Substitutions in a minibinder against a DUF4145 domain-containing protein

The target was a DUF4145 domain-containing protein from Microbacteriaceae, possibly one domain of it, and the binder was a helical protein of 72 residues. All structures and binding outcomes described here were computed from modelled complexes, not measured.

Target sequence: MKEGVASSDLPLEWYPRVGVAPTVDDVPVHIQRAAQEAYSSASVGNHMAAILMARTVIEASAKEKDILSGNLFTKINALKDASFIRPAIAEQAHEVRFAGNDMAHGDIDVAPDATDSEEILALMAEVLSEIFQGPARLERIRAKRNS

Starting design: QIYPFKSKKDMKKYYKKLKKEAKKYKKKLPKNSKSKKEVESSIKALDFFFALDSEEVFQIIAKYLKNLIKNA

Here is the predicted structure of the unmutated complex.
Amino acid sequence: MKEGVASSDLPLEWYPRVGVAPTVDDVPVHIQRAAQEAYSSASVGNHMAAILMARTVIEASAKEKDILSGNLFTKINALKDASFIRPAIAEQAHEVRFAGNDMAHGDIDVAPDATDSEEILALMAEVLSEIFQGPARLERIRAKRNS
Amino acid sequence: QIYPFKSKKDMKKYYKKLKKEAKKYKKKLPKNSKSKKEVESSIKALDFFFALDSEEVFQIIAKYLKNLIKNA
Repeated sequence: MKEGVASSDLPLEWYPRVGVAPTVDDVPVHIQRAAQEAYSSASVGNHMAAILMARTVIEASAKEKDILSGNLFTKINALKDASFIRPAIAEQAHEVRFAGNDMAHGDIDVAPDATDSEEILALMAEVLSEIFQGPARLERIRAKRNS
Repeated sequence: QIYPFKSKKDMKKYYKKLKKEAKKYKKKLPKNSKSKKEVESSIKALDFFFALDSEEVFQIIAKYLKNLIKNA
């Protein structure tokens, strides 16, 4: 059997096609644009830019939830403490933060590869799903029930 | 938060200058080369973070782009 698509044995939310930006519905427009640009950067091989943008997406998400102060470490933990994300998702957000910080140091010439950016973007997607997309889906279900 | 630039006006001047330099360098690169794609993507990233007023990431992208166009 010819399985040219690597997504058949991967988590459902893994990116099934390199070069196509996943939809980030139910995410505020400015965060949606940042996430889309992260996917687009990875699709053309700019993995450093993709990872940096993923870190920005996490920080913007915290700010959208009115967590405005502190560094990104503090903001992620505040998202968790406010129950916007479960502890497991906070761990994923911290991995995006670590990867973005590595890119920001800039004096080490170890470039990320496609696997690095794909994995970091998958973690970013899980965070966005928990903060924005899951709650929005739940609200639509409840609204339909009450209509 | 303190910009390395003294003002938003200075940041805008740097953004415009860097973008112009990057576009000029991009024209020299072979069509479909990895280098040309990287420069194009980095220009888009620069535009995006300038518009979002995300100074920290703007400076990181600007440094990266500057290095791309200096090392050719």

The starting design lay with its second and third helices against a mostly helical face of the target. On helix 2, binder S41 and S42 both hydrogen-bonded to the target's loop residue N46, while F48 rested against target R33 and A34, and F49 against target M53 and T56. On helix 3, binder E56 formed a salt bridge with target R55. Binder I60 met target L52 and A104, I61 met target A49 and L52, and Y64 covered target M48.

Every substitution below was made in the binder. Each mutant was built from and compared with the incumbent, the best design up to that point.

1. L52N, in helix 2, left the computed affinity on par with that of the incumbent, the starting design. The leucine had made no lasting contact with the target, and the asparagine only grazed target K63. Elsewhere, binder E38 settled against target N46 and binder F48 against target T56, with no net benefit. Hydrophobic bulk seemed dispensable at this position, and the substitution was not kept.

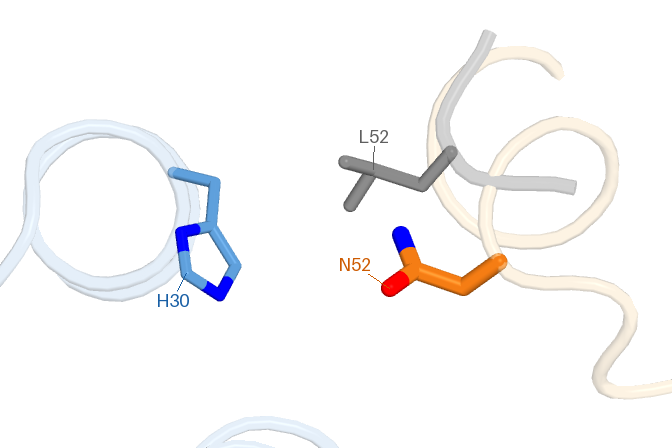
L52N near target H30, with the old side chain in gray, the new one in orange and the target's residues in blue. Here and below, any dashes link polar atoms that lie close in one sampled model; the text goes by what most predictions agree on, which may be fewer bonds.

2. For the binder carrying K44L, in helix 2, predicted association was disfavored relative to the incumbent. The lysine had only brushed target E37, yet with leucine the binder could not be placed reliably on the target. A positive charge beside that glutamate may have mattered more than the light contact suggested. The lysine stayed.

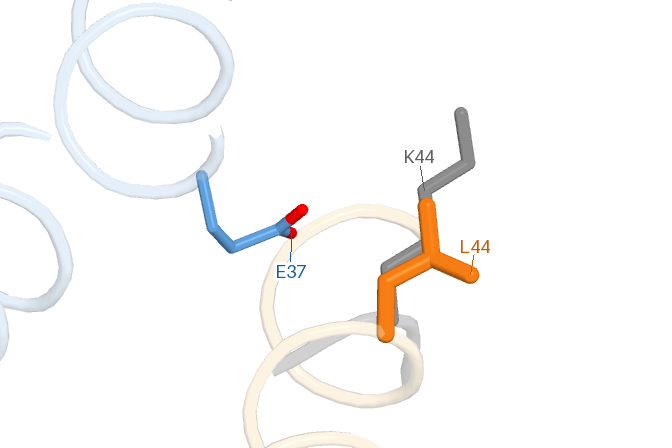
K44L beside target E37.

3. With S41R, also in helix 2, predicted binding deteriorated. The binder's serine had nestled against target N46 and hydrogen-bonded to it, whereas the arginine mutant had no dependable binding mode. A long, charged side chain probably could not fit where a small hydroxyl had sat so close to the target's loop. The incumbent stood.

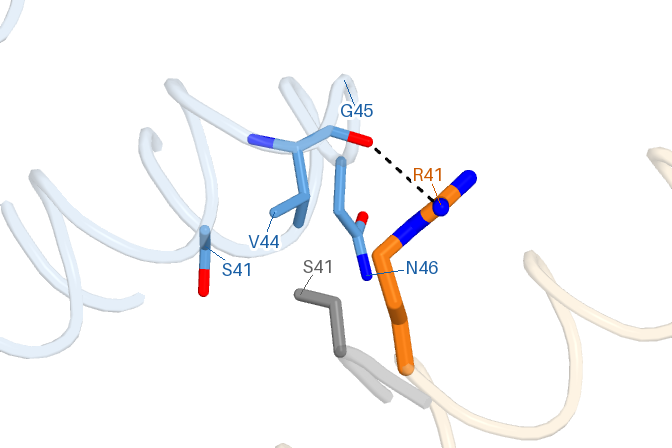
Binder S41R among target S41, V44, G45 and N46.

4. Set against the incumbent, the E38H mutant, altered in helix 2, was predicted to bind far more tightly. The glutamate had merely skimmed target N46, but the histidine lay against it. Binder K37 also gained contact with target V44 and binder F48 with target T56, while binder S41 lost its packing against N46 and binder F49 against T56. A flat, largely neutral ring plausibly suited the loop better than a carboxylate, which is costly to strip of water. E38H was carried forward.

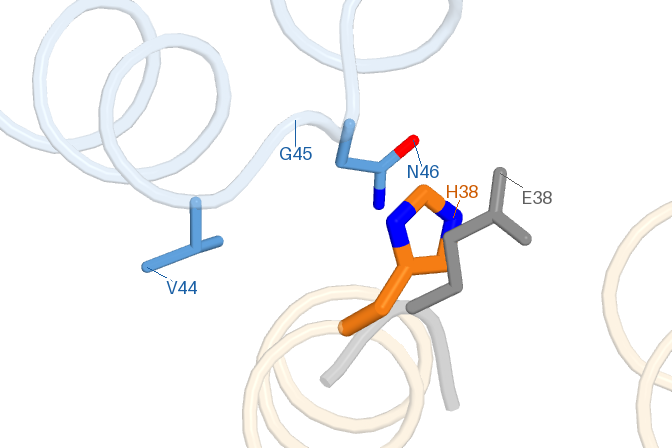
E38H alongside target V44, G45 and N46.

5. F48Y, in helix 2, was predicted to reduce affinity sharply compared with the new incumbent. The phenylalanine had been seated against target A34, M53 and T56, and the tyrosine mutant yielded no trustworthy arrangement of the complex. Tyrosine adds only a hydroxyl, so this largely nonpolar patch may have lacked either room or a hydrogen-bonding partner for it. The substitution was dropped.

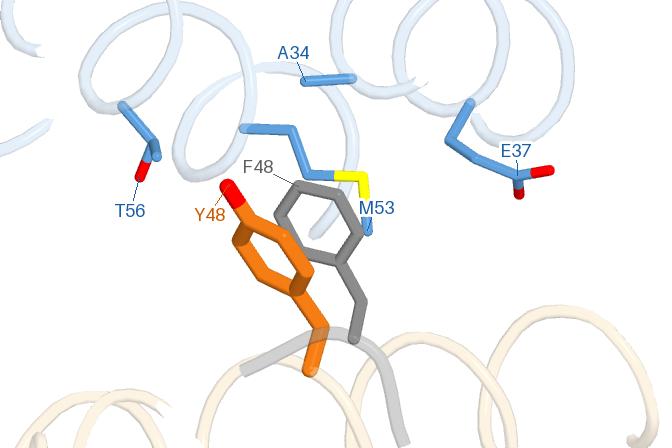
F48Y among target A34, E37, M53 and T56.

6. Once N67H was made in helix 3, the binder was expected to grip the target more loosely than the incumbent did. The asparagine had had no persistent partner. The histidine reached target I108, as did binder K63, so the mutant added contacts and still fared worse. The contacts did not explain the decline, and N67H was set aside.

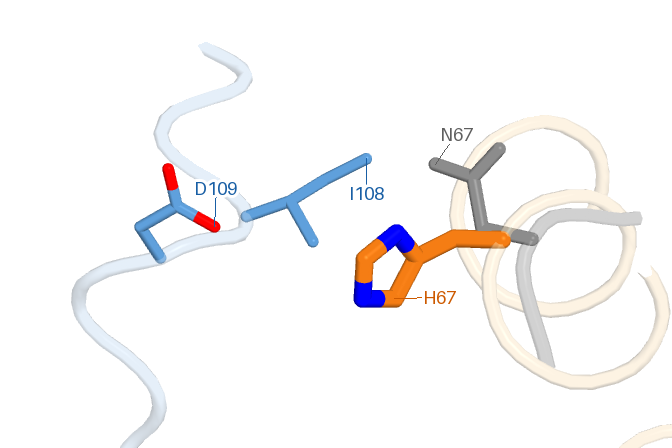
N67H near target I108 and D109.

7. In silico, the affinity of the K63I mutant, changed in helix 3, matched the incumbent's. Neither the lysine nor the isoleucine engaged the target consistently. A hydrophobic side chain generally needs a surface to bury itself against, and this one apparently found none. The binder kept its lysine.

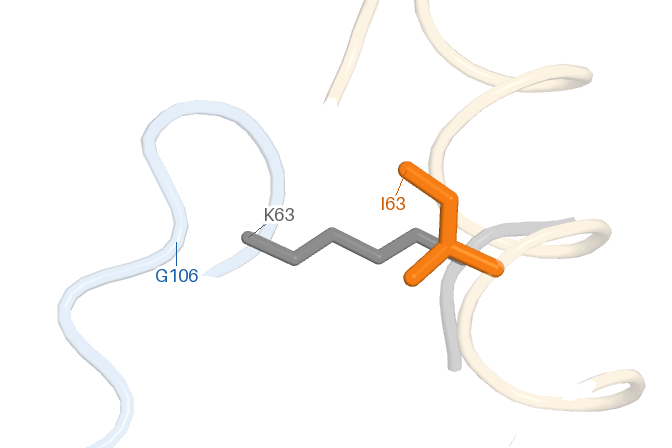
Binder K63I near target G106.

8. For the binder carrying S42Q, in helix 2, predicted association was strongly disfavored relative to the incumbent. The serine's hydrogen bond to target N46 gave way to a glancing contact, and the whole binder shifted. Binder F48, V57 and I61 lost their contacts with target T56, L52 and A49, respectively, and binder E56 came close to the like-charged target E59. A new salt bridge from binder K44 to target E37 and a contact between binder L52 and target T56 did not compensate. Glutamine can form hydrogen bonds, but it was probably too long to make this one with the helix in place. S42 was retained.

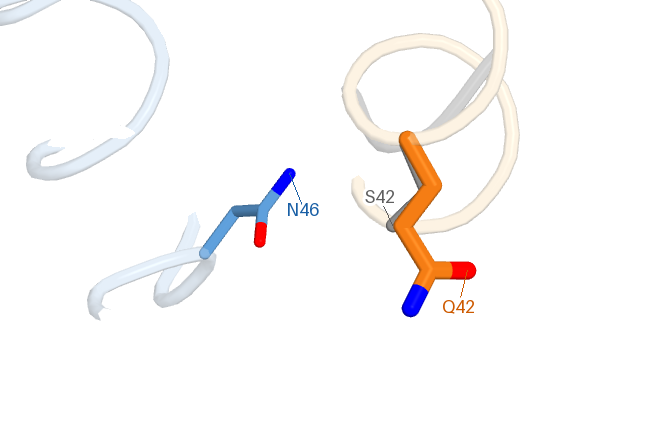
S42Q beside target N46.

9. With S41F, in helix 2, predicted binding deteriorated severely. The incumbent's serine had hydrogen-bonded to target N46, and the phenylalanine mutant had no convincing docked position. The ring removed the hydroxyl and added considerable bulk, and either change could have unseated the helix. The mutant was discarded.

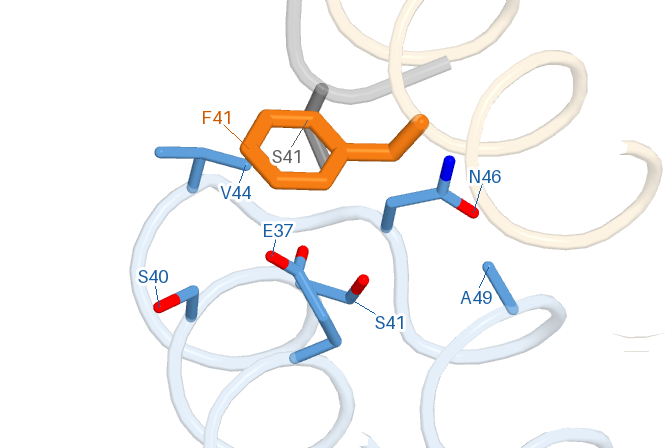
Binder S41F among target E37, S40, S41, V44, N46 and A49.

10. The S41N mutant, at the same position, was predicted to bind far more weakly than the incumbent. Asparagine is polar and only modestly larger than the serine that bonded to target N46, yet the placement of the binder again became uncertain. Together with arginine and phenylalanine, it suggested that this site needed serine's small size and particular hydrogen-bond geometry, with polarity alone being insufficient. The serine stayed.

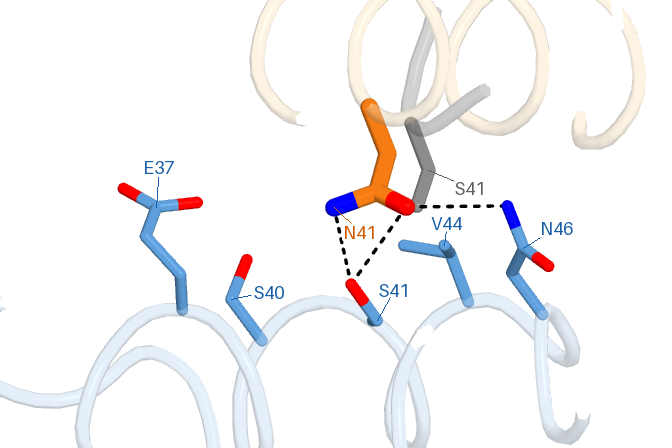
Binder S41N among target E37, S40, S41, V44 and N46.

11. F48I, in helix 2, was predicted to enhance affinity over the incumbent. Where phenylalanine had met target A34, M53 and T56, isoleucine kept A34 and M53, gave up T56 and added R33 and E37. Binder F49 regained target T56, binder S41 again fitted against target N46, and the backbone of binder H38 formed a hydrogen bond to N46. The compact, branched side chain may have let the helix seat more snugly, which would also fit the poor result with the larger tyrosine. F48I joined E38H in the incumbent.

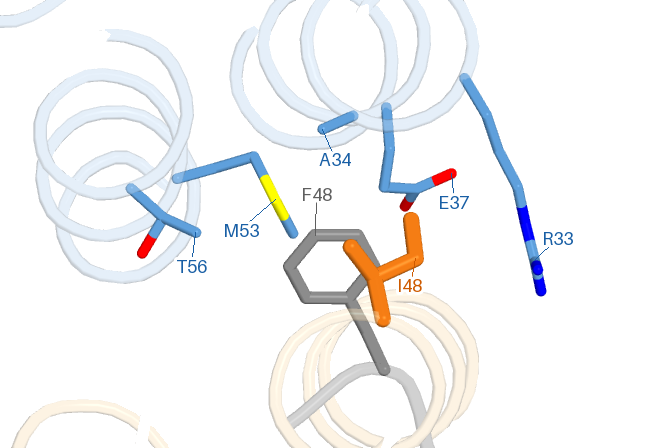
F48I among target R33, A34, E37, M53 and T56.

12. Once I61Q was made in helix 3, the binder was expected to hold the target less firmly than the incumbent did. The isoleucine had pressed against target A49 and L52, whereas the glutamine made only faint contact with those residues and M48. The backbone hydrogen bond from binder H38 to target N46 also disappeared. A polar amide was likely a poor match for this hydrophobic surface, and I61 was retained.

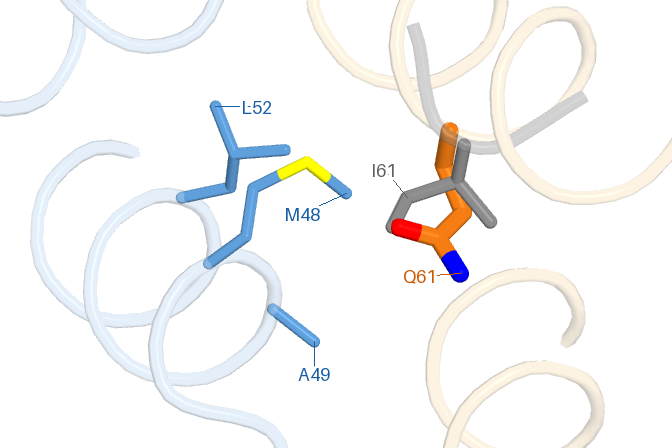
I61Q facing target M48, A49 and L52.

13. In silico, V57E, in helix 3, improved affinity over the incumbent. The valine had leaned on target L52, and the glutamate preserved that contact while adding a salt bridge to target R55. Binder S54, in the preceding loop, also came to touch and hydrogen-bond to target T56. These gains apparently outweighed the approach to the like-charged target E59. Glutamate can serve such a mixed site by laying its methylene groups on a leucine and offering its carboxylate to an arginine. V57E was carried forward.

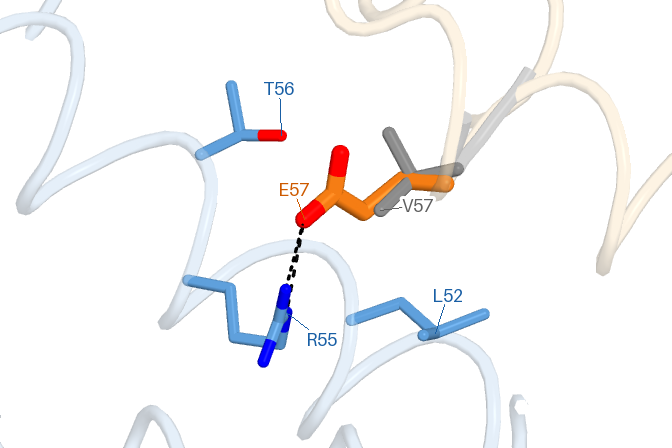
V57E near target L52, R55 and T56.

14. For the binder carrying N32G, in a loop, predicted association was on par with the incumbent's. Neither residue made a sustained contact with the target. Glycine allows a backbone more freedom, but away from the interface that made no evident difference. The substitution was not adopted.

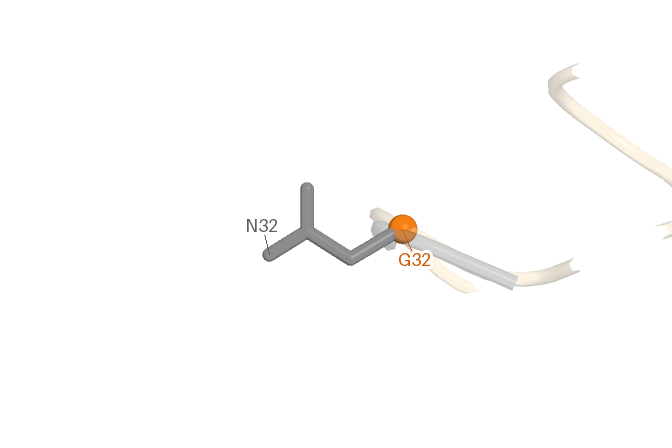
N32G, with no target residue close enough to be drawn.

15. With K44R, in helix 2, predicted binding remained essentially unchanged. In this incumbent the lysine lay along target E37, and the arginine did likewise while adding a salt bridge to it. Exposed salt bridges often contribute little because water competes for both partners. Given the earlier loss with leucine, the position seemed to favor a long, positive side chain, with either one serving. The lysine was kept.

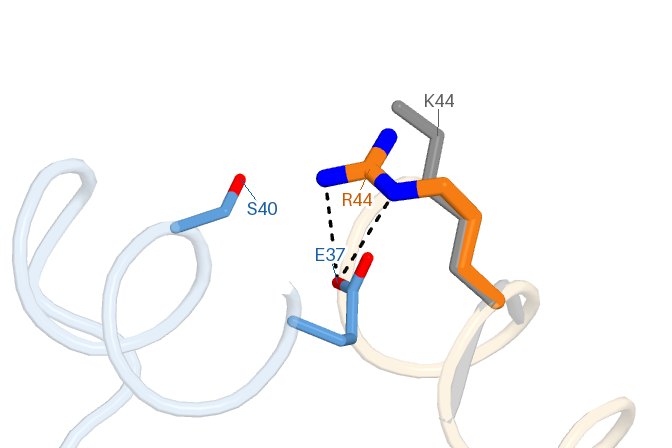
K44R near target E37 and S40.

16. N67H, in helix 3, was tried again, now alongside F48I and V57E, and the mutant was predicted to bind about as well as the incumbent. This time neither asparagine nor histidine held a contact with the target, and binder I60 lost touch with target M103. The earlier penalty did not recur, so the effect may have depended on the surrounding design, but histidine helped in neither setting. It was again left out.

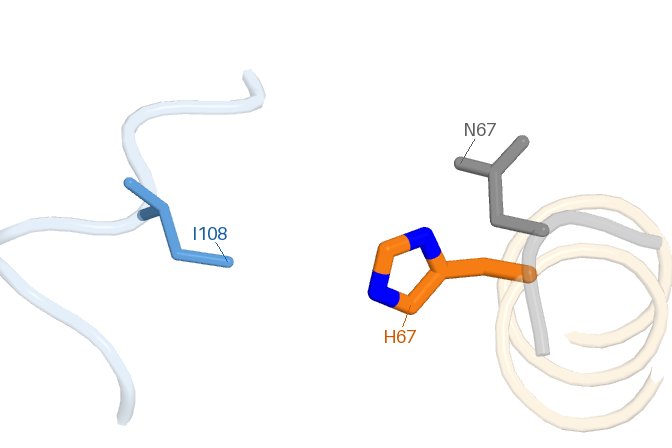
N67H near target I108.

17. K37L, in helix 2, was predicted to preserve the incumbent's affinity. Both side chains rested against target V44. The hydrocarbon stem of lysine probably already supplied the nonpolar contact that leucine offered, and the incumbent was unchanged.

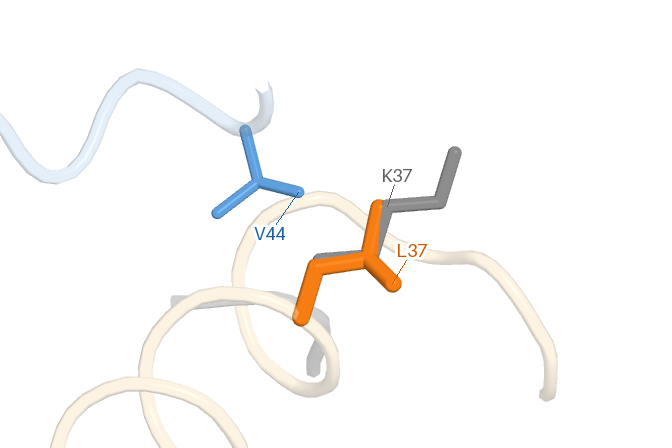
K37L beside target V44.

The best design overall carried E38H, F48I and V57E. It was predicted to bind far better than the starting design, and its interface was modelled with confidence.

Final design: QIYPFKSKKDMKKYYKKLKKEAKKYKKKLPKNSKSKKHVESSIKALDIFFALDSEEEFQIIAKYLKNLIKNA

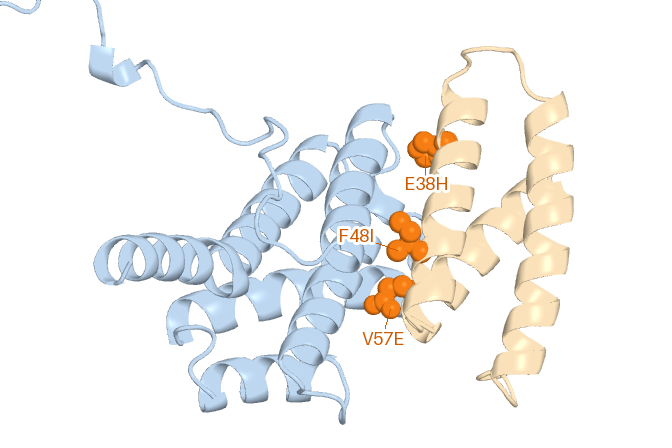
The whole final complex, with the target in pale blue, the binder in pale orange and the side chains that differ from the start as orange spheres.

The predictions favored a close polar fit to the target's G45 and N46 loop. That meant serines at binder positions 41 and 42, both hydrogen-bonded to N46, and histidine at 38, which in the final model lay against both loop residues and hydrogen-bonded to their backbone.

Beside the loop, they favored hydrophobic contact: a compact isoleucine at binder position 48 against target R33, A34, E37 and M53, and isoleucine at 61 against target A49 and L52. Binder F49, I60 and Y64 extended this surface, though they were never varied. The preferred charges complemented the target's, with lysine or arginine at binder position 44 near target E37, and glutamate at 57 joining the untested E56 at target R55.

The predictions argued against larger side chains at binder positions 41 and 42, tyrosine at 48, a polar amide at 61 and an uncharged leucine at 44. The substitutions tried at binder positions 32, 37, 52, 63 and 67 offered no predicted gain.